Client: The target is an NlpC/P60 domain-containing protein: MPAETGDIVFFPGKIGHIGMFYDANRIIHATNSENFHLSDNQTMDGGSISYMTSRAFRPPWSKLPAGQEAVKKAELRRVADRMKDIATYGLYRAFRLWAGNSSFGPGAEARLAKYRARLDGTATDADRKFVTHITCSEAVMLTYQLAFPDREAPFFIRLDAAHTMPNTLADWLQKNGWTAESV

The starting minibinder is: MEEVIKRLLENEDAFDEYMEALREFLNEYADSDSDDVIAALGAYGKGFAEHMKKYYGASDEEFEAFFDEYDKYDNPEDVLDVIQKFYDKVKSR

Consultant: All structures and binding outcomes here are computed, not measured.

Client: What does the binder replacement I38V do?

Consultant: It is predicted to be harmless. In helix 3, isoleucine only grazes target I15, Y89, L91 and A94, while the shorter valine rests against I15. With no gain in rank, the starting design remains the incumbent.

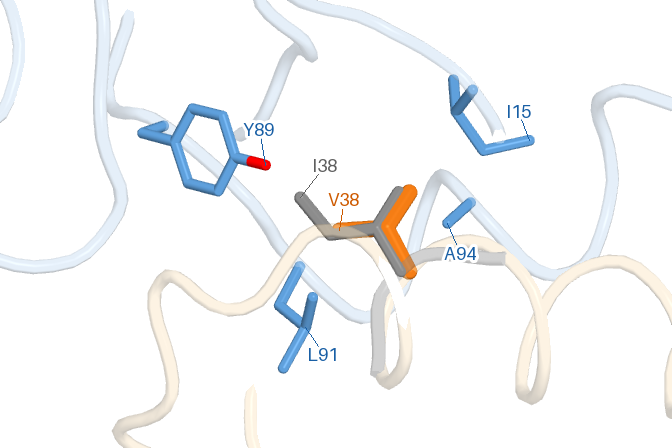
I38V near target I15, Y89, L91 and A94, with the old side chain gray, the new orange and the target blue. The close-ups each come from a single predicted structure, whose polar contacts are dashed; the description keeps to bonds found in a majority of the models.

Client: And Y70K with D71S, in helix 4?

Consultant: That variant ranks lower. Binder Y70 lies against target Y92 and F95 and hydrogen-bonds to the Y92 backbone, while D71 forms salt bridges with target R93 and R96. Lysine and serine keep none of this. Losing either the hydrophobic cover or the charge pairing could account for the drop.

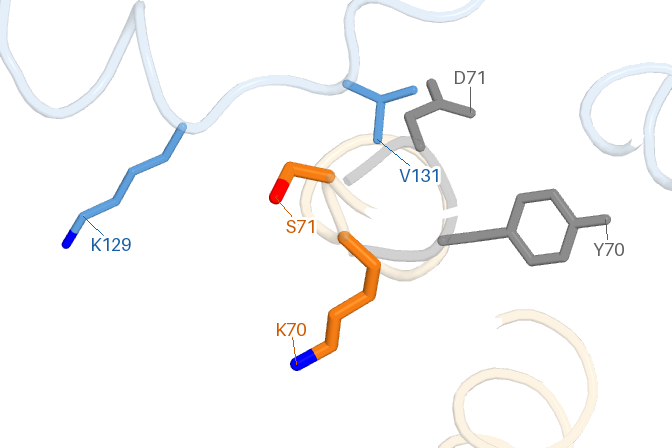
Y70K and D71S near target K129 and V131, with the old binder overlaid on the new pose.

Client: What about D35Y, in helix 3?

Consultant: The modelled interface deteriorates. The aspartate hydrogen-bonds to the backbone of target K14, I15 and G16. Tyrosine touches I15 and H17 but loses those bonds, suggesting that this loop favors a compact carboxylate able to accept bonds from backbone NH groups.

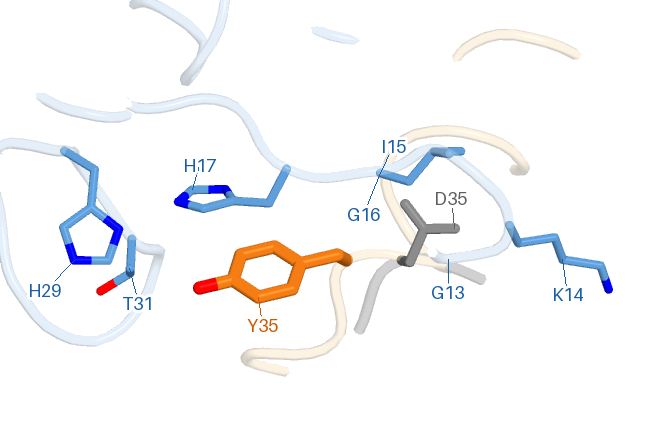
D35Y beside target G13 through H17, H29 and T31.

Client: How does I83F fare?

Consultant: It is predicted to be harmful. Either side chain reaches target F95 from helix 5, but binder D36 no longer rests on target K14, nor binder P76 on target Y92. The larger ring may shift the fit without finding a new partner.

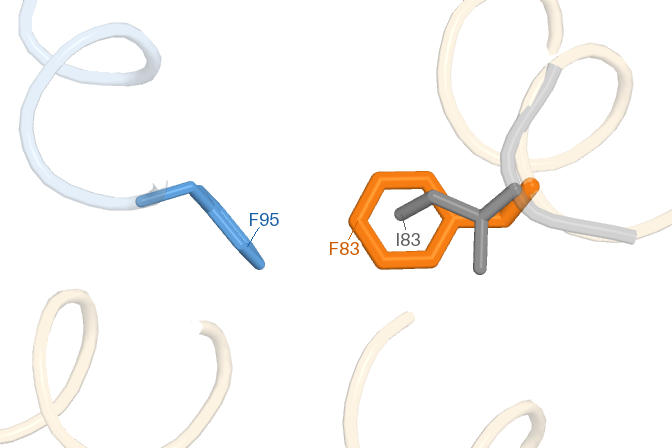
I83F beside target F95.

Client: Suppose D35F is combined with G42F?

Consultant: The pair ranks lower. In helix 3, F42 reaches target I15, L97, W98 and M165, where glycine made little contact. F35, however, trades the backbone hydrogen bonds for contact with target H17 and I49. That loss is a plausible cause, though G42F's own effect is unresolved.

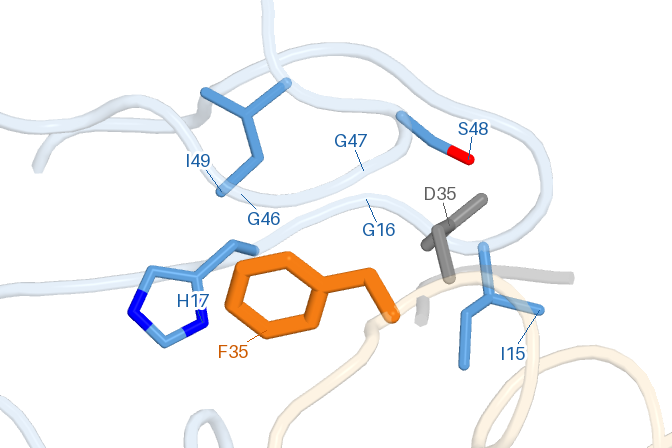
D35F near target I15, G16, H17 and G46 through I49.

Client: What happens with G45W?

Consultant: The modelled interface deteriorates sharply. This helix 3 glycine sits lightly by target F95 and A99. Tryptophan contacts both and hydrogen-bonds to the target's W98 backbone, but binder Y44 and F48 lose F95, and binder A49 loses A99. Its bulk probably props the helix away.

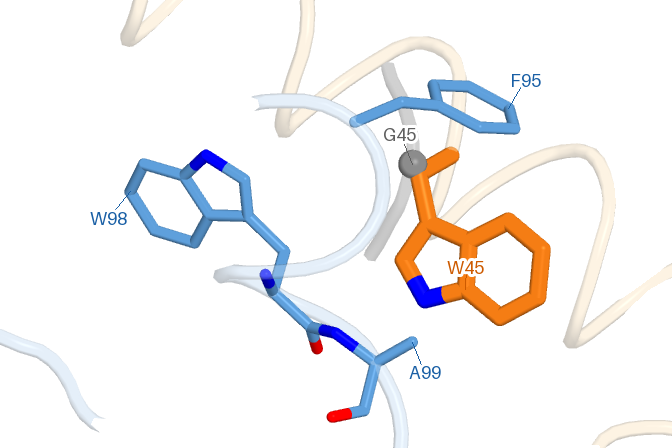
G45W among target F95, W98 and A99.

Client: How about F67Y?

Consultant: The rank is essentially unchanged. From helix 4, phenylalanine touches target F95, R96, A99 and H163. Tyrosine keeps only R96 and H163, so the added hydroxyl seems tolerated but unrewarded.

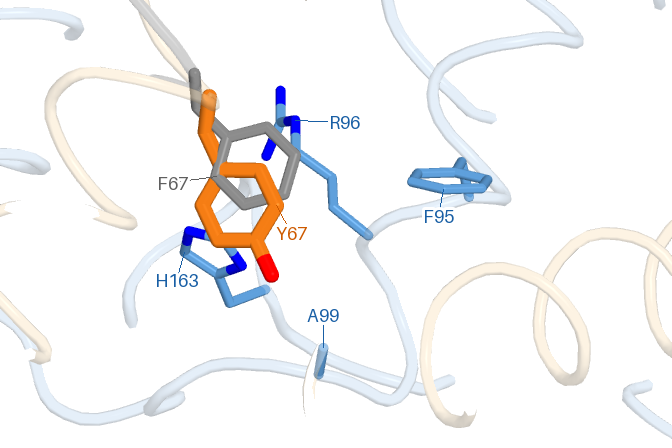
F67Y with target F95, R96, A99 and H163.

Client: And Y44L, in helix 3?

Consultant: It is predicted to be harmless. Leucine only brushes target F95, which tyrosine lay against, but binder L22 now meets that ring and may compensate. The incumbent stays.

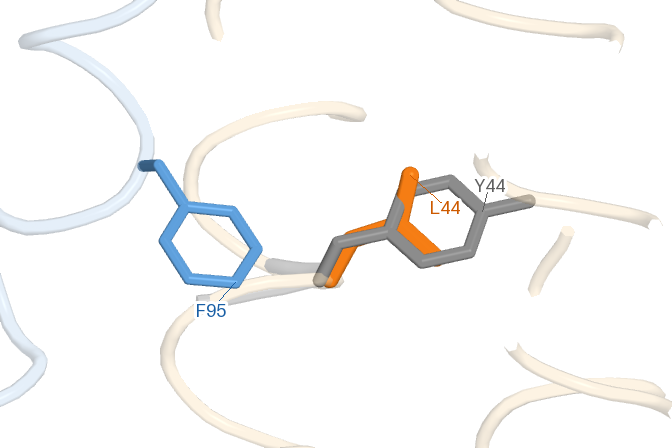
Y44L beside target F95.

Client: What comes of D35R with D74T?

Consultant: Together they are predicted to be harmful. In the loop after helix 4, threonine keeps aspartate's contact with target H133. R35 loses the bonds to the target's K14 to G16 backbone, and binder D36 loses its salt bridge with K14. Arginine cannot accept bonds from backbone NH groups, making it the likelier cause, though it is not isolated.

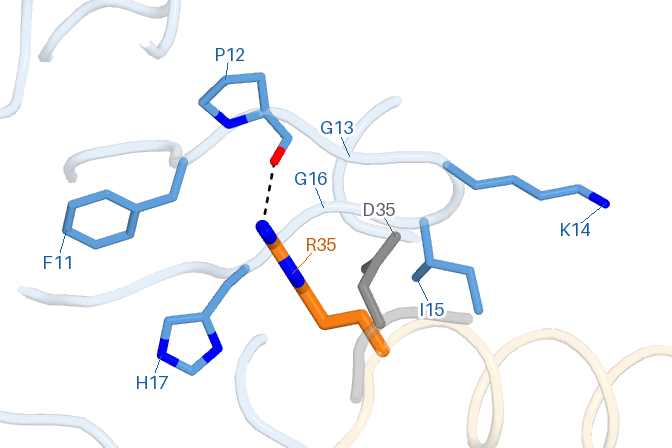
D35R alongside target F11 through H17.

Client: What does G45E do?

Consultant: It ranks lower. Unlike glycine, glutamate hydrogen-bonds to the backbone of target L97, W98 and A99, yet binder Y44 and F67 lose target F95. As with tryptophan, a side chain here seems to cost more in surrounding fit than it adds.

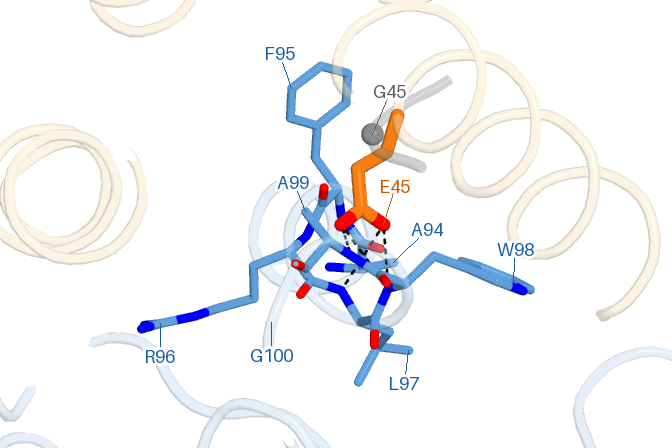
G45E alongside target A94 through G100.

Client: What about E64N, in helix 4?

Consultant: The modelled interface holds level. Glutamate forms a salt bridge with target R111 but also sits near the negatively charged target D160. Asparagine makes no persistent contact, so attraction and repulsion may disappear together.

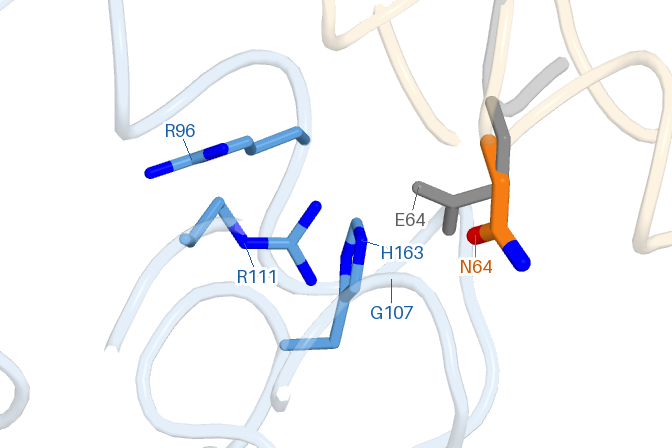
E64N near target R96, G107, R111 and H163.

Client: And Y70M?

Consultant: It is predicted to be helpful and becomes the incumbent. Methionine gives up tyrosine's contact and hydrogen bond with target Y92 but keeps F95. Binder E64 and D68 gain salt bridges with target R96, while binder D36 loses K14. A flexible hydrophobic side chain may let helix 4 settle better while still covering F95, which lysine did not.

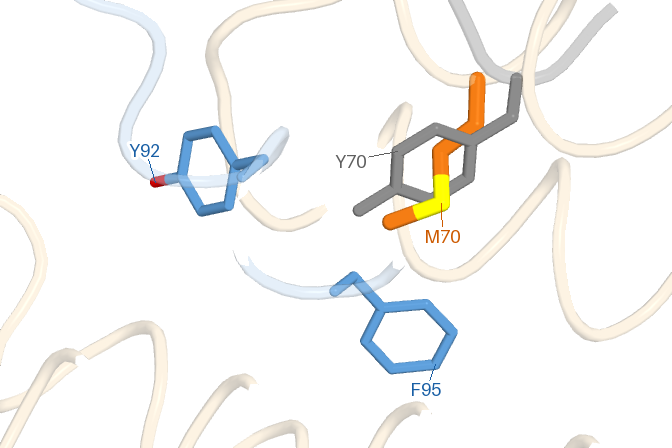
Y70M beside target Y92 and F95.

Client: With M70 in place, how does A39S fare?

Consultant: It ranks about level with the incumbent. In helix 3, alanine touches target K14, and serine touches I15 as well. The hydroxyl gains no hydrogen bond to the target, and either small residue appears to fit.

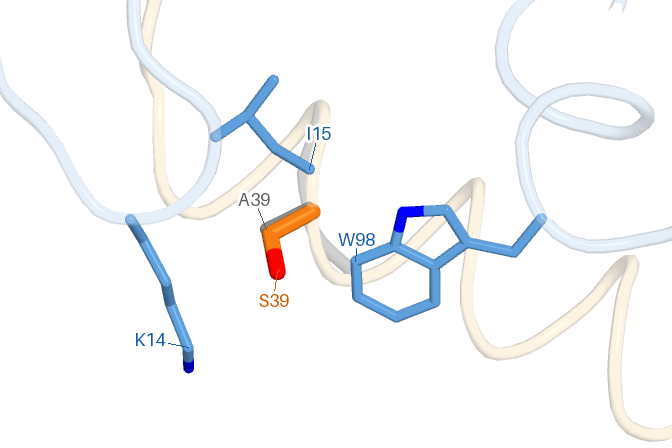
A39S near target K14, I15 and W98.

Client: What of D35A with Y44F?

Consultant: The modelled interface deteriorates. F44 keeps tyrosine's contact with target F95, whereas A35 loses the backbone hydrogen bonds and merely skims target I15. Every variant replacing D35 so far loses those bonds and ranks lower, which points to the missing carboxylate rather than bulk alone.

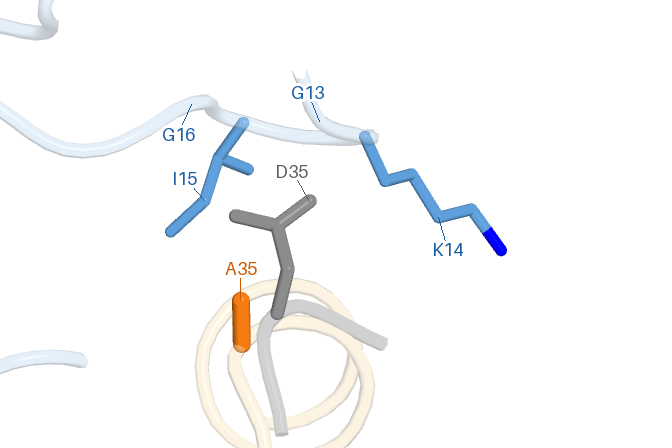
D35A beside target G13, K14, I15 and G16.

Client: And I38V on the current incumbent?

Consultant: Again it is predicted to be harmless. Both side chains now rest against target I15, so isoleucine's extra carbon seems to matter little. I38 is retained.

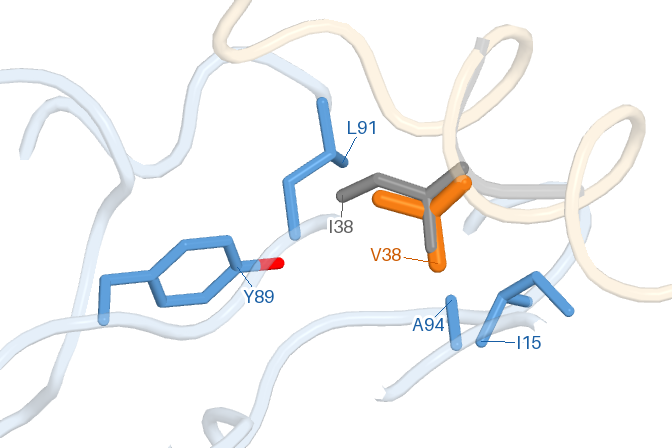
I38V with target I15, Y89, L91 and A94.

Client: What about L26M with D74N?

Consultant: The modelled interface improves, making this the incumbent. In helix 2, methionine keeps leucine's contact with target Y92. N74 still touches target H133 and adds hydrogen bonds to the backbone of target Y89 and L91, plausibly because an amide can donate bonds that a carboxylate cannot. Binder D36 also regains its salt bridge with K14, while E64 loses its own with R96. Neither replacement is tested alone, so the credit stays with the pair.

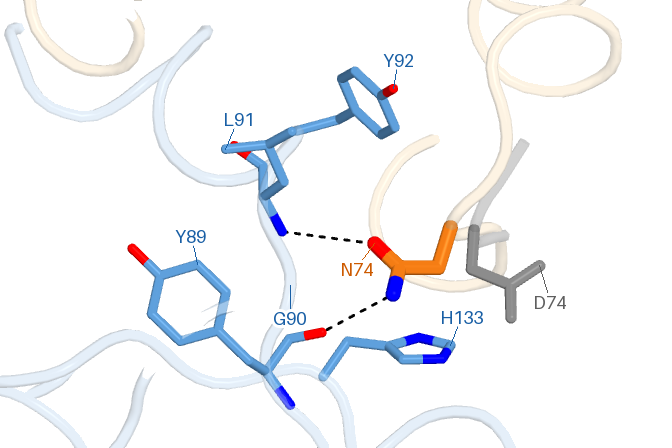
D74N near target Y89 through Y92 and H133.

Client: Which design is best overall?

Consultant: The one carrying L26M, Y70M and D74N, which ranks far higher than the start and has a confidently predicted interface: MEEVIKRLLENEDAFDEYMEALREFMNEYADSDSDDVIAALGAYGKGFAEHMKKYYGASDEEFEAFFDEMDKYNNPEDVLDVIQKFYDKVKSR

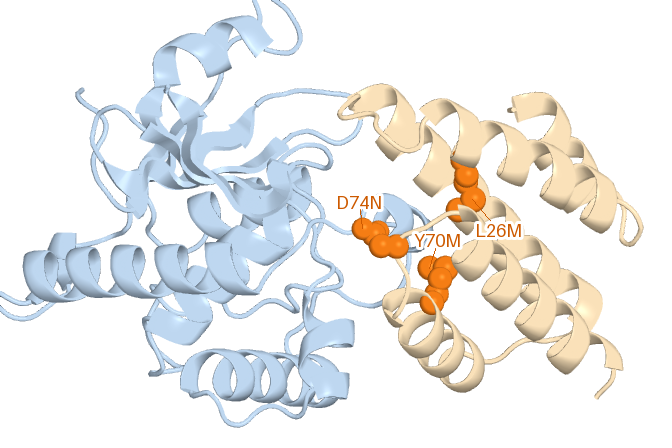
The final complex, target pale blue and binder pale orange, with side chains that differ from the start as orange spheres.

Client: What does this target want from a binder?

Consultant: The predictions favor hydrophobic cover for the target's helical patch. Binder L22, Y44, F48, F66, M70 and I83 surround target F95, while M26, L41, P76 and V79 meet target Y92. Methionine is preferred to tyrosine at 70, whereas positions 38, 39, 44 and 67 tolerate modest changes.

Around that patch, they favor well-placed polar groups, most clearly aspartate at 35 for the target's K14 to G16 backbone. The best design also pairs binder D36 with target K14, D71 with target R93 and R96, and N74 with the target's Y89 and L91 backbone. Binder A30, S32 and D33 hydrogen-bond to the target's N32 and S33 loop, though they go untested.

They disfavor replacing D35, combining Y70K with D71S, enlarging I83 to phenylalanine, and filling the space at G45, especially with tryptophan. New contacts appear to be worth little when they displace the fit around F95.